# Sequence changes at the interface of an antibody Fv with a GIY-YIG nuclease family protein

The surface that the binder covers brings together both ends of the target chain, along with nearby helices and strands, and mixes hydrophobic side chains with charged groups and exposed backbone. The target is a GIY-YIG nuclease family protein from Enterobacteriaceae, possibly a single domain of it, and the binder is an antibody Fv.

Target sequence: IMNIKMEQFIYITKIRHIATGNTFIKLGYTNDMVRRCNELINHNTQFEFEDWQLYKQYNKNTGYRAIETKIHKQNRDYCANLTKEVMPDGNTECYPAHYENWFIAELSRYNFDRIF

Starting Fv: VH: QVQLVQSGAEVKKPGSSVKVSCKASGGSFDDSIFSWVRQAPGQGLEYLGWILHELGFKKYNEKFKGRVTITADKSTSTAYMELSSLRSEDTAVYYCARQDILDEPSSGLAYWGQGTMVTVSS VL: DVVMTQSPLSLPVTLGQPASISCRSSQSVRFSPTLNYLYWFQQRPGQSPRRLIYKASNRASGVPDRFSGSGSGTDFTLKISRVEAEDVGVYYCMQNMFPPYTFGQGTKLEIK

Predicted starting complex, target first:
């Protein structure tokens, strides 16, 4: 039996910079969602993380990191360019919040389905 | 095999709170979303919110903001919904429903509890 | 909130005849060209709801093949090819594309 700790996911989460109220989305990859959620929250104390979305391909649990990397490469010009001082973990994988639907569409083109 | 057994019917006074339990058996508690849906007498279905306990994810219907709290206890395989500041219009059958997120993505409310009647009257 | 509108609200059907229930959403619930986050539930008298169809057209395990779902975007249909006595109840569509997830008002199917 598979469980959430052993599956690969691509995720989108809404992040809000606490001091300014500015909002972004982060798109990422993990093979351990429990660990990754904890890392992101614990390392990025200037942000609140909310509205998590998990994505998987049907009957496929490989190659997700390569797809995530390609999406970021193809969309580098839209990056929010958060600094490591502001967001130590994952700063280069964030976008202004209004691009959320664009990245959801990118995932659907790669045959990802939203889990919930 | 998958079963959801809810706590018994409750009669409450306006202004009080109610906490309904939903004990799950079968499947993986950690890989499940537990949702709460209510149905007023003779009425349709209304979604309250959900929890994915393993990741700490929750979402509430904004209509109930501040009045509804959804929690879970892995050690007893039980999900809970608490509704505060009860009004007579909160009289309804409250259902829990379950989705195992690894079986079929976005498969919806796959398994339902038997319902818990909550009556709010003075 | 996305409004889900069902028609008809009352559906008397002769045993053995087909039945069709329409559900329309106020916003598109289409996730991708092939995926729509639209669901159908059956609630028999005195019972909890039971999932029939998920993602517009996928029949849930244990649901007879006389039930089928179709549609995309904003317009969806549940069909029963030959109504049986056990099909009496209220049918609900639901969307989970946009929070809060919302249900249609229900269609009461009864044998005439």
């Amino acid at each position: 039996i598979m469980n959430i700790k052993m599956e690969q996911f691509i995720y989108i989460t809404k992040i809000r910079h606490i001091a300014t109220g500015n909002t972004f989305i982060k798109l990422g990859y993990t093979n351990d969602m429990v660990r990754r959620c904890n890392e992101l929250i614990n390392h990025n104390t200037q942000f609140e993380f909310e509205d998590w979305q998990l994505y998987k391909q049907y009957n496929k649990n490989t190659g997700y990191r390569a797809i995530e990397t390609k999406i970021h490469k193809q969309n580098r010009d839209y990056c929010a360019n958060l600094t490591k001082e502001v967001m130590p973990d994952g700063n280069t994988e964030c976008y202004p919040a209004h691009y959320e639907n664009w990245f959801i569409a990118e995932l659907s083109r790669y045959n990802f389905d939203r889990i919930f | 095999q998958v079963q959801l057994v809810q706590s018994g019917a409750e009669v409450k006074k306006p202004g009080s709170s109610v906490k309904v339990s939903c004990k799950a058996s079968g499947g993986s508690f950690d890989d499940s979303i537990f949702s709460w849906v209510r149905q007023a007498p003779g009425q349709g279905l209304e979604y309250l919110g959900w929890i994915l306990h393993e990741l700490g994810f929750k979402k509430y219907n904004e209509k109930f903001k501040g009045r509804v709290t959804i929690t879970a206890d892995k050690s007893t395989s039980t999900a809970y919904m608490e509704l505060s500041s009860l009004r007579s219009e909160d009289t309804a059958v409250y259902y829990c429903a379950r989705q195992d997120i690894l079986d079929e993505p976005s498969s919806g409310l796959a398994y339902w509890g038997q319902g818990t009647m909550v009556t709010v009257s003075s | 909130d996305v409004v889900m509108t069902q028609s008809p609200l009352s559906l008397p059907v002769t045993l053995g005849q087909p039945a069709s229930i329409s559900c329309r959403s106020s916003q598109s619930v289409r996730f991708s060209p092939t995926l729509n986050y639209l669901y159908w539930f059956q609630q028999r008298p005195g019972q909890s709801p039971r999932r029939l169809i998920y993602k517009a057209s996928n029949r849930a395990s244990g649901v007879p093949d006389r039930f089928s779902g179709s549609g995309s975007g904003t317009d969806f249909t549940l069909k029963i090819s030959r109504v049986e006595a056990e099909d009496v109840g209220v049918y609900y569509c639901m969307q989970n594309m946009f929070p809060p997830y919302t249900f249609g008002q229900g269609t009461k199917l009864e044998i005439k």

All structures, and the effect of every change, are computed rather than measured. Binder residues carry the prefix H: (heavy chain) or L: (light chain), and target residues have none. Numbering runs sequentially along each chain and follows no antibody scheme. Each mutant is built on and compared with the reference, the best design up to that point.

## Heavy-chain loops at the target's termini

As a result of H:D31G, predicted affinity holds. In CDR-H1, the aspartate rests against N3 and hydrogen-bonds to the backbone of I4. Glycine keeps neither contact, and the salt bridge from H:E54 to K5 also disappears, so these polar contacts seem to contribute little on balance. The starting design remains the reference.

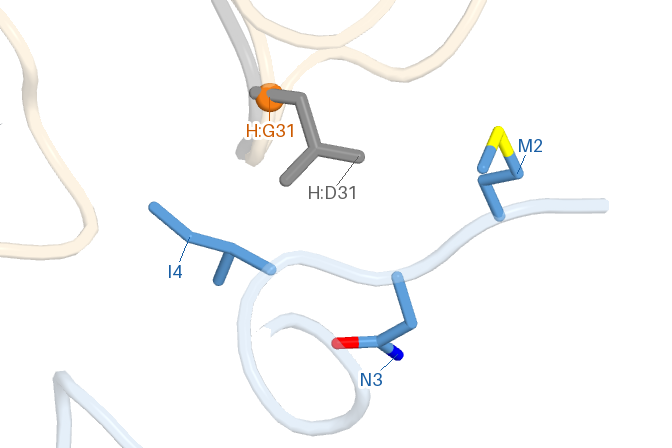
H:D31G is shown with the old side chain in gray, the new residue in orange and target residues M2, N3 and I4 in blue. These views use one predicted model apiece and draw its polar contacts as dashes; the description keeps to bonds found in a majority of the models.

H:L52T with H:L102I is a probable impairment to modelled binding. In CDR-H2, threonine retains the leucine's contact with F116. In CDR-H3, isoleucine keeps M2 and E7 but trades N3 and F9 for I4. Meanwhile, I115 loses its backbone hydrogen bonds with H:Q99 and H:S106 and its contact with H:P105. A looser hold on the target's C-terminal tail may explain the result, but this mutant cannot assign it to either change. The pair is set aside.

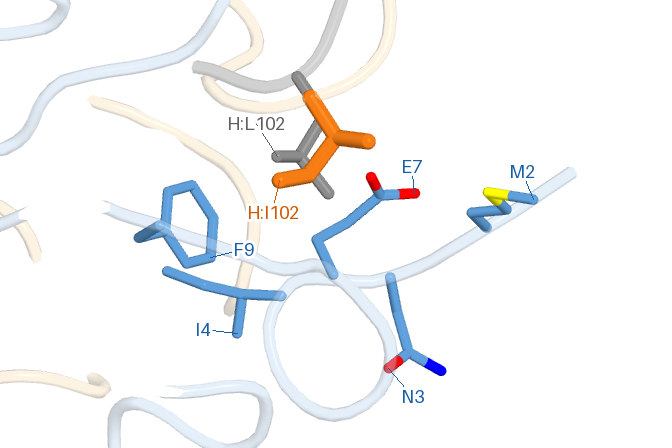
H:L102I is shown with target residues M2, N3, I4, E7 and F9.

If H:I101F is engineered into this binder, the target is expected to find it an essentially unchanged partner. Both side chains at this CDR-H3 position lie against I4 and I115, linking the two ends of the target. The site appears to accept a larger hydrophobic group without rewarding it, and the reference keeps isoleucine.

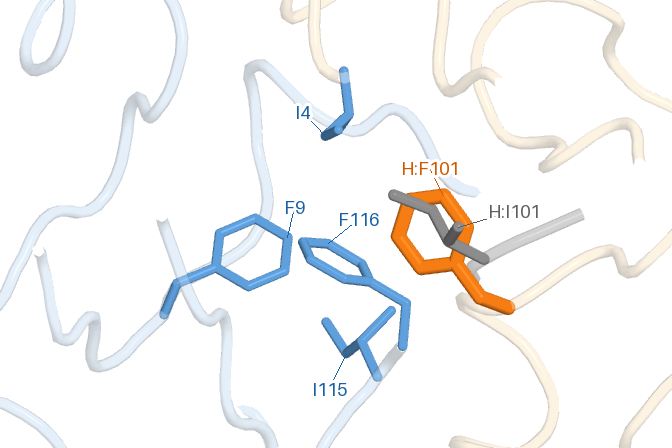
H:I101F is shown among target residues I4, F9, I115 and F116.

## The surroundings of F116

As a result of L:A60T and L:Y101I, predicted affinity increases. Position L:60, in CDR-L2, has no lasting contact with the target in either form. In CDR-L3, the tyrosine only grazes F116, and isoleucine makes no stable contact. Elsewhere, H:I101 now reaches F116, while H:P105 leaves D113. Removing the bulky ring may let F116 settle against CDR-H3, although the two changes are not tested separately. Both enter the reference.

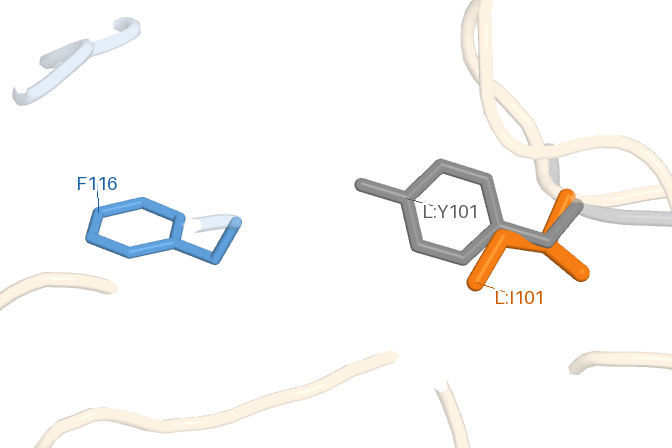
L:Y101I is shown beside target residue F116.

For H:F57I, the prediction is a probable impairment. The CDR-H2 phenylalanine sits against a hydrophobic patch formed by C37, W52, L54 and F116, of which isoleucine reaches only W52 and L54. F116 also parts from H:L52 and H:I101, and F9 from H:L102. New contacts of H:E54 with K5, H:E104 with Y58 and H:P105 with D113 apparently do not compensate, and the change is dropped.

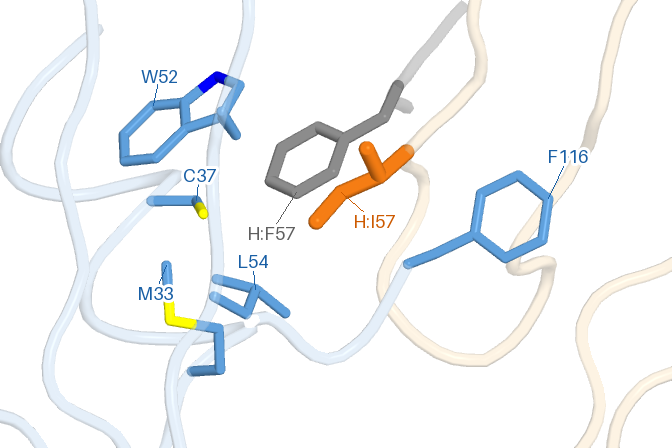
H:F57I is shown with target residues M33, C37, W52, L54 and F116.

With H:F57H instead, the binder is predicted to be about as tight a partner as the reference. Histidine retains only W52, and H:I101 again loses F116. Because histidine fares better than isoleucine while touching less of the patch, the extent of contact does not explain the ranking. A flat aromatic ring beside W52 may be what matters. Phenylalanine stays in the reference.

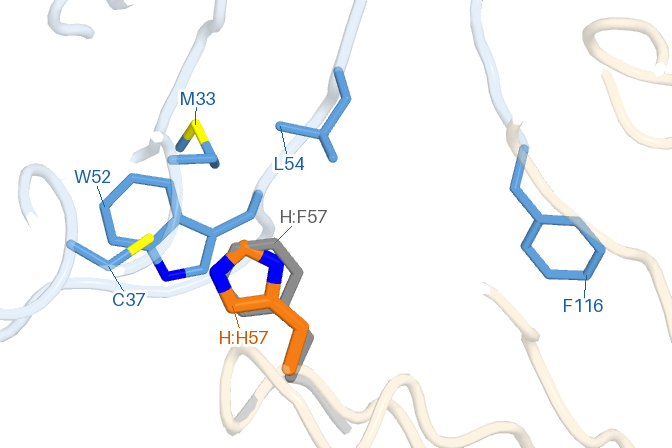
H:F57H is shown with target residues M33, C37, W52, L54 and F116.

## CDR-L1 and other loops flanking the C-terminal tail

As a result of H:L52G and L:F31G, predicted affinity decreases sharply. In the reference, H:L52 touches I4 and F116, while L:F31 in CDR-L1 covers Y55, I104 and S108. The glycines leave only a glancing contact between L:G31 and S108. The H:D31 hydrogen bond to I4 and the L:K55 salt bridge to D113 are also lost, although H:K59, L:Y37 and L:N96 add contacts with D51, D113 and R114, respectively. Lost hydrophobic burial and more flexible loops are plausible causes, with each change's share unknown. Neither is kept.

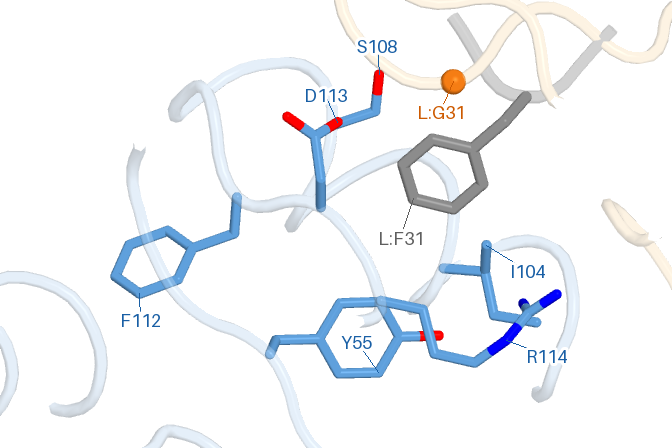
L:F31G is shown with target residues including Y55, I104, S108 and R114.

L:L35I with L:M97L probably impairs computed binding. Residue L:35 still lies against D113, and L:97 still hydrogen-bonds to R114 through its own backbone. The contacts do not account for the decline, and the reference stands.

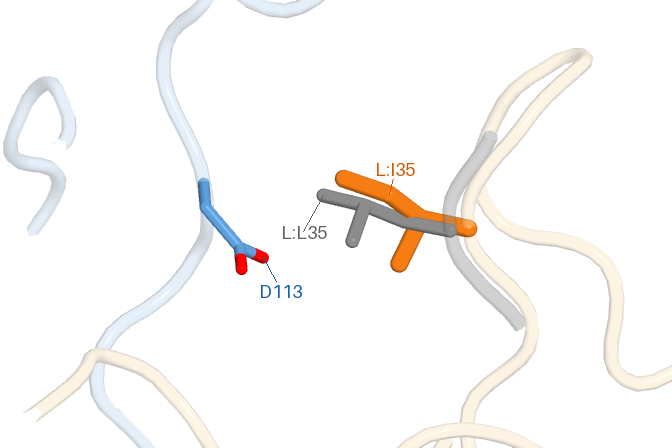
L:L35I is shown beside target residue D113.

If H:F57V and L:Y37P are introduced together, the target is expected to find the binder a looser partner. Valine merely brushes F116 and gives up the rest of the hydrophobic patch. Proline loses the CDR-L1 tyrosine's contact with R114 and its hydrogen bonds to D113 and the R114 backbone. CDR-H3 gains contacts with K56 and Y58, but H:Q99 and H:S106 lose hydrogen bonds to the backbone of I115 and R114, respectively, and H:I101 leaves F116. Either missing ring could unsettle the tail, and the pair is not carried forward.

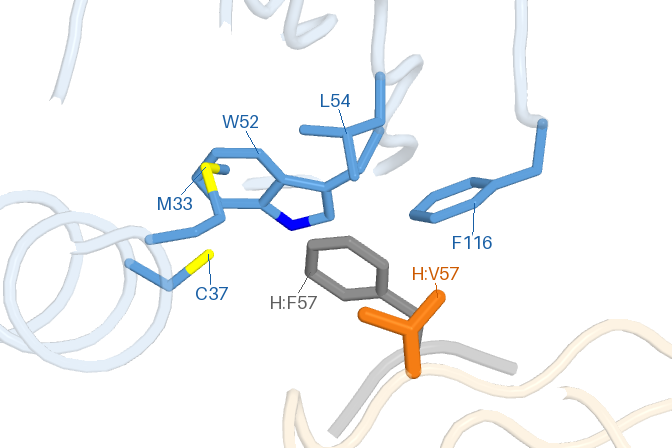
H:F57V is shown with target residues M33, C37, W52, L54 and F116.

## The CDR3 loops and the D113 edge

As a result of H:D103I, predicted affinity increases. The CDR-H3 aspartate hardly reaches M2, whereas isoleucine settles against it. A nonpolar side chain probably suits the methionine better than a carboxylate, which is costly to shield from water. The change joins the reference.

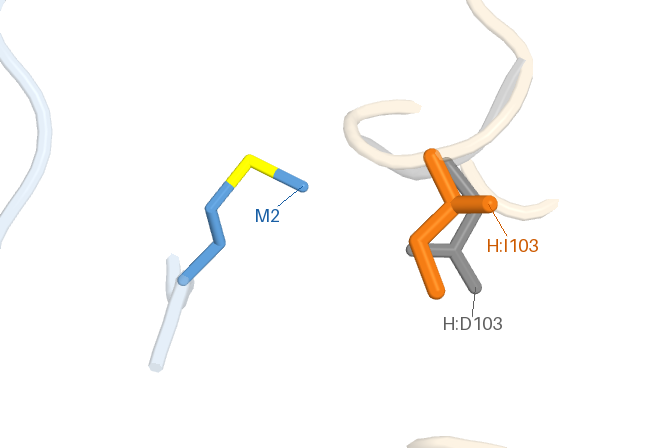
H:D103I is shown beside target residue M2.

L:N96T is a probable impairment to modelled binding. This CDR-L3 residue hydrogen-bonds to R114 through its backbone before and after the change, and L:Y37 gains contact with D113. Nothing in these contacts explains the loss, though a β-branched side chain might fit the loop less well. Asparagine is retained.

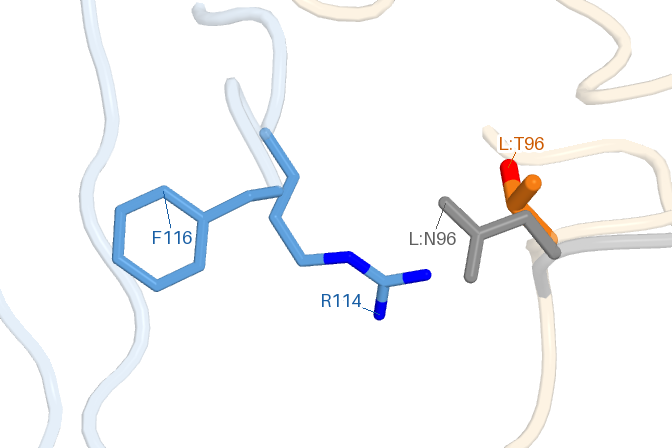
L:N96T is shown with target residues R114 and F116.

If H:Q99D is built in, the binder is predicted to become a looser partner. The CDR-H3 glutamine hydrogen-bonds to the backbone of I115, while aspartate makes no persistent contact, probably because it is shorter and lacks an amide donor. H:E54 and H:L55 also leave V34, and H:I101 leaves F116. Added contacts with K5, M33 and D113 do not appear to make up for this, and glutamine stays.

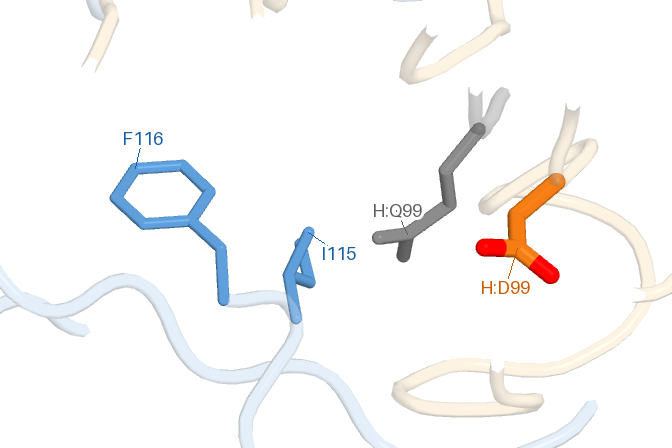
H:Q99D is shown with target residues I115 and F116.

As a result of L:L35Y, computed affinity decreases. Tyrosine lies against D113 just as leucine does, so the contacts offer no explanation. The position may prefer leucine's shape, which would also fit the mutant containing L:L35I. The reference is unchanged.

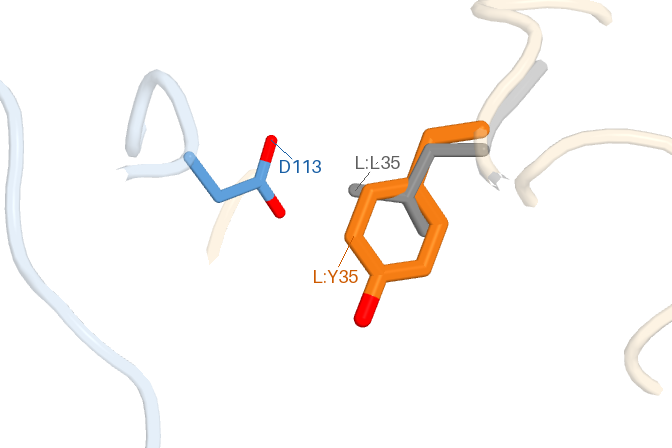
L:L35Y is shown beside target residue D113.

For H:L102I alone, the prediction is a probable improvement. Both isomers touch M2, N3, I4, E7 and F9, so the gain may reflect a subtler fit than the contacts reveal. The earlier decline with H:L52T and H:L102I could therefore stem from the threonine, although the reference has since changed. H:L102I is carried forward.

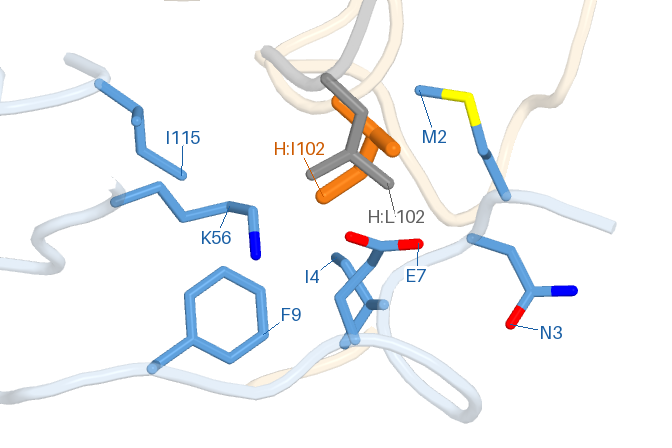
H:L102I is shown with target residues including M2, N3, I4, E7 and F9.

## The whole interface

The highest-ranked design carries H:L102I, H:D103I, L:A60T and L:Y101I. It ranks far above the start, and its interface is predicted with confidence.

Final Fv: VH: QVQLVQSGAEVKKPGSSVKVSCKASGGSFDDSIFSWVRQAPGQGLEYLGWILHELGFKKYNEKFKGRVTITADKSTSTAYMELSSLRSEDTAVYYCARQDIIIEPSSGLAYWGQGTMVTVSS VL: DVVMTQSPLSLPVTLGQPASISCRSSQSVRFSPTLNYLYWFQQRPGQSPRRLIYKASNRTSGVPDRFSGSGSGTDFTLKISRVEAEDVGVYYCMQNMFPPITFGQGTKLEIK

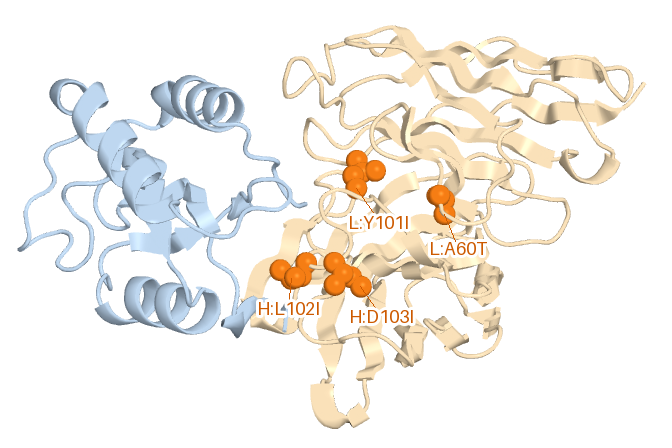
The final complex is shown with the target in pale blue, the binder in pale orange and the side chains that differ from the start as orange spheres.

The predictions favor a binder that holds the target's tail through polar contacts and surrounds it with hydrophobic ones. Glutamine at H:99 and serine at H:106 engage the I115 backbone, L:Y37 and L:K55 meet D113, and the CDR-L3 backbone bonds to R114. H:I33, H:W50, H:L52 and H:I101 gather around F116. The W52 patch appears to prefer an aromatic ring at H:57, and the N-terminal segment favors isoleucine at H:102 and H:103. L:T60 and L:I101 are favored as a pair, while H:31 tolerates glycine and H:101 tolerates phenylalanine.

The predictions disfavor β-branched aliphatic residues at H:57, aspartate at H:99, tyrosine at L:35 and threonine at L:96. On the evidence of paired changes only, they also argue against threonine at H:52, proline at L:37, L:L35I with L:M97L and, most strongly, stripping the hydrophobic side chains from H:52 and L:31 together.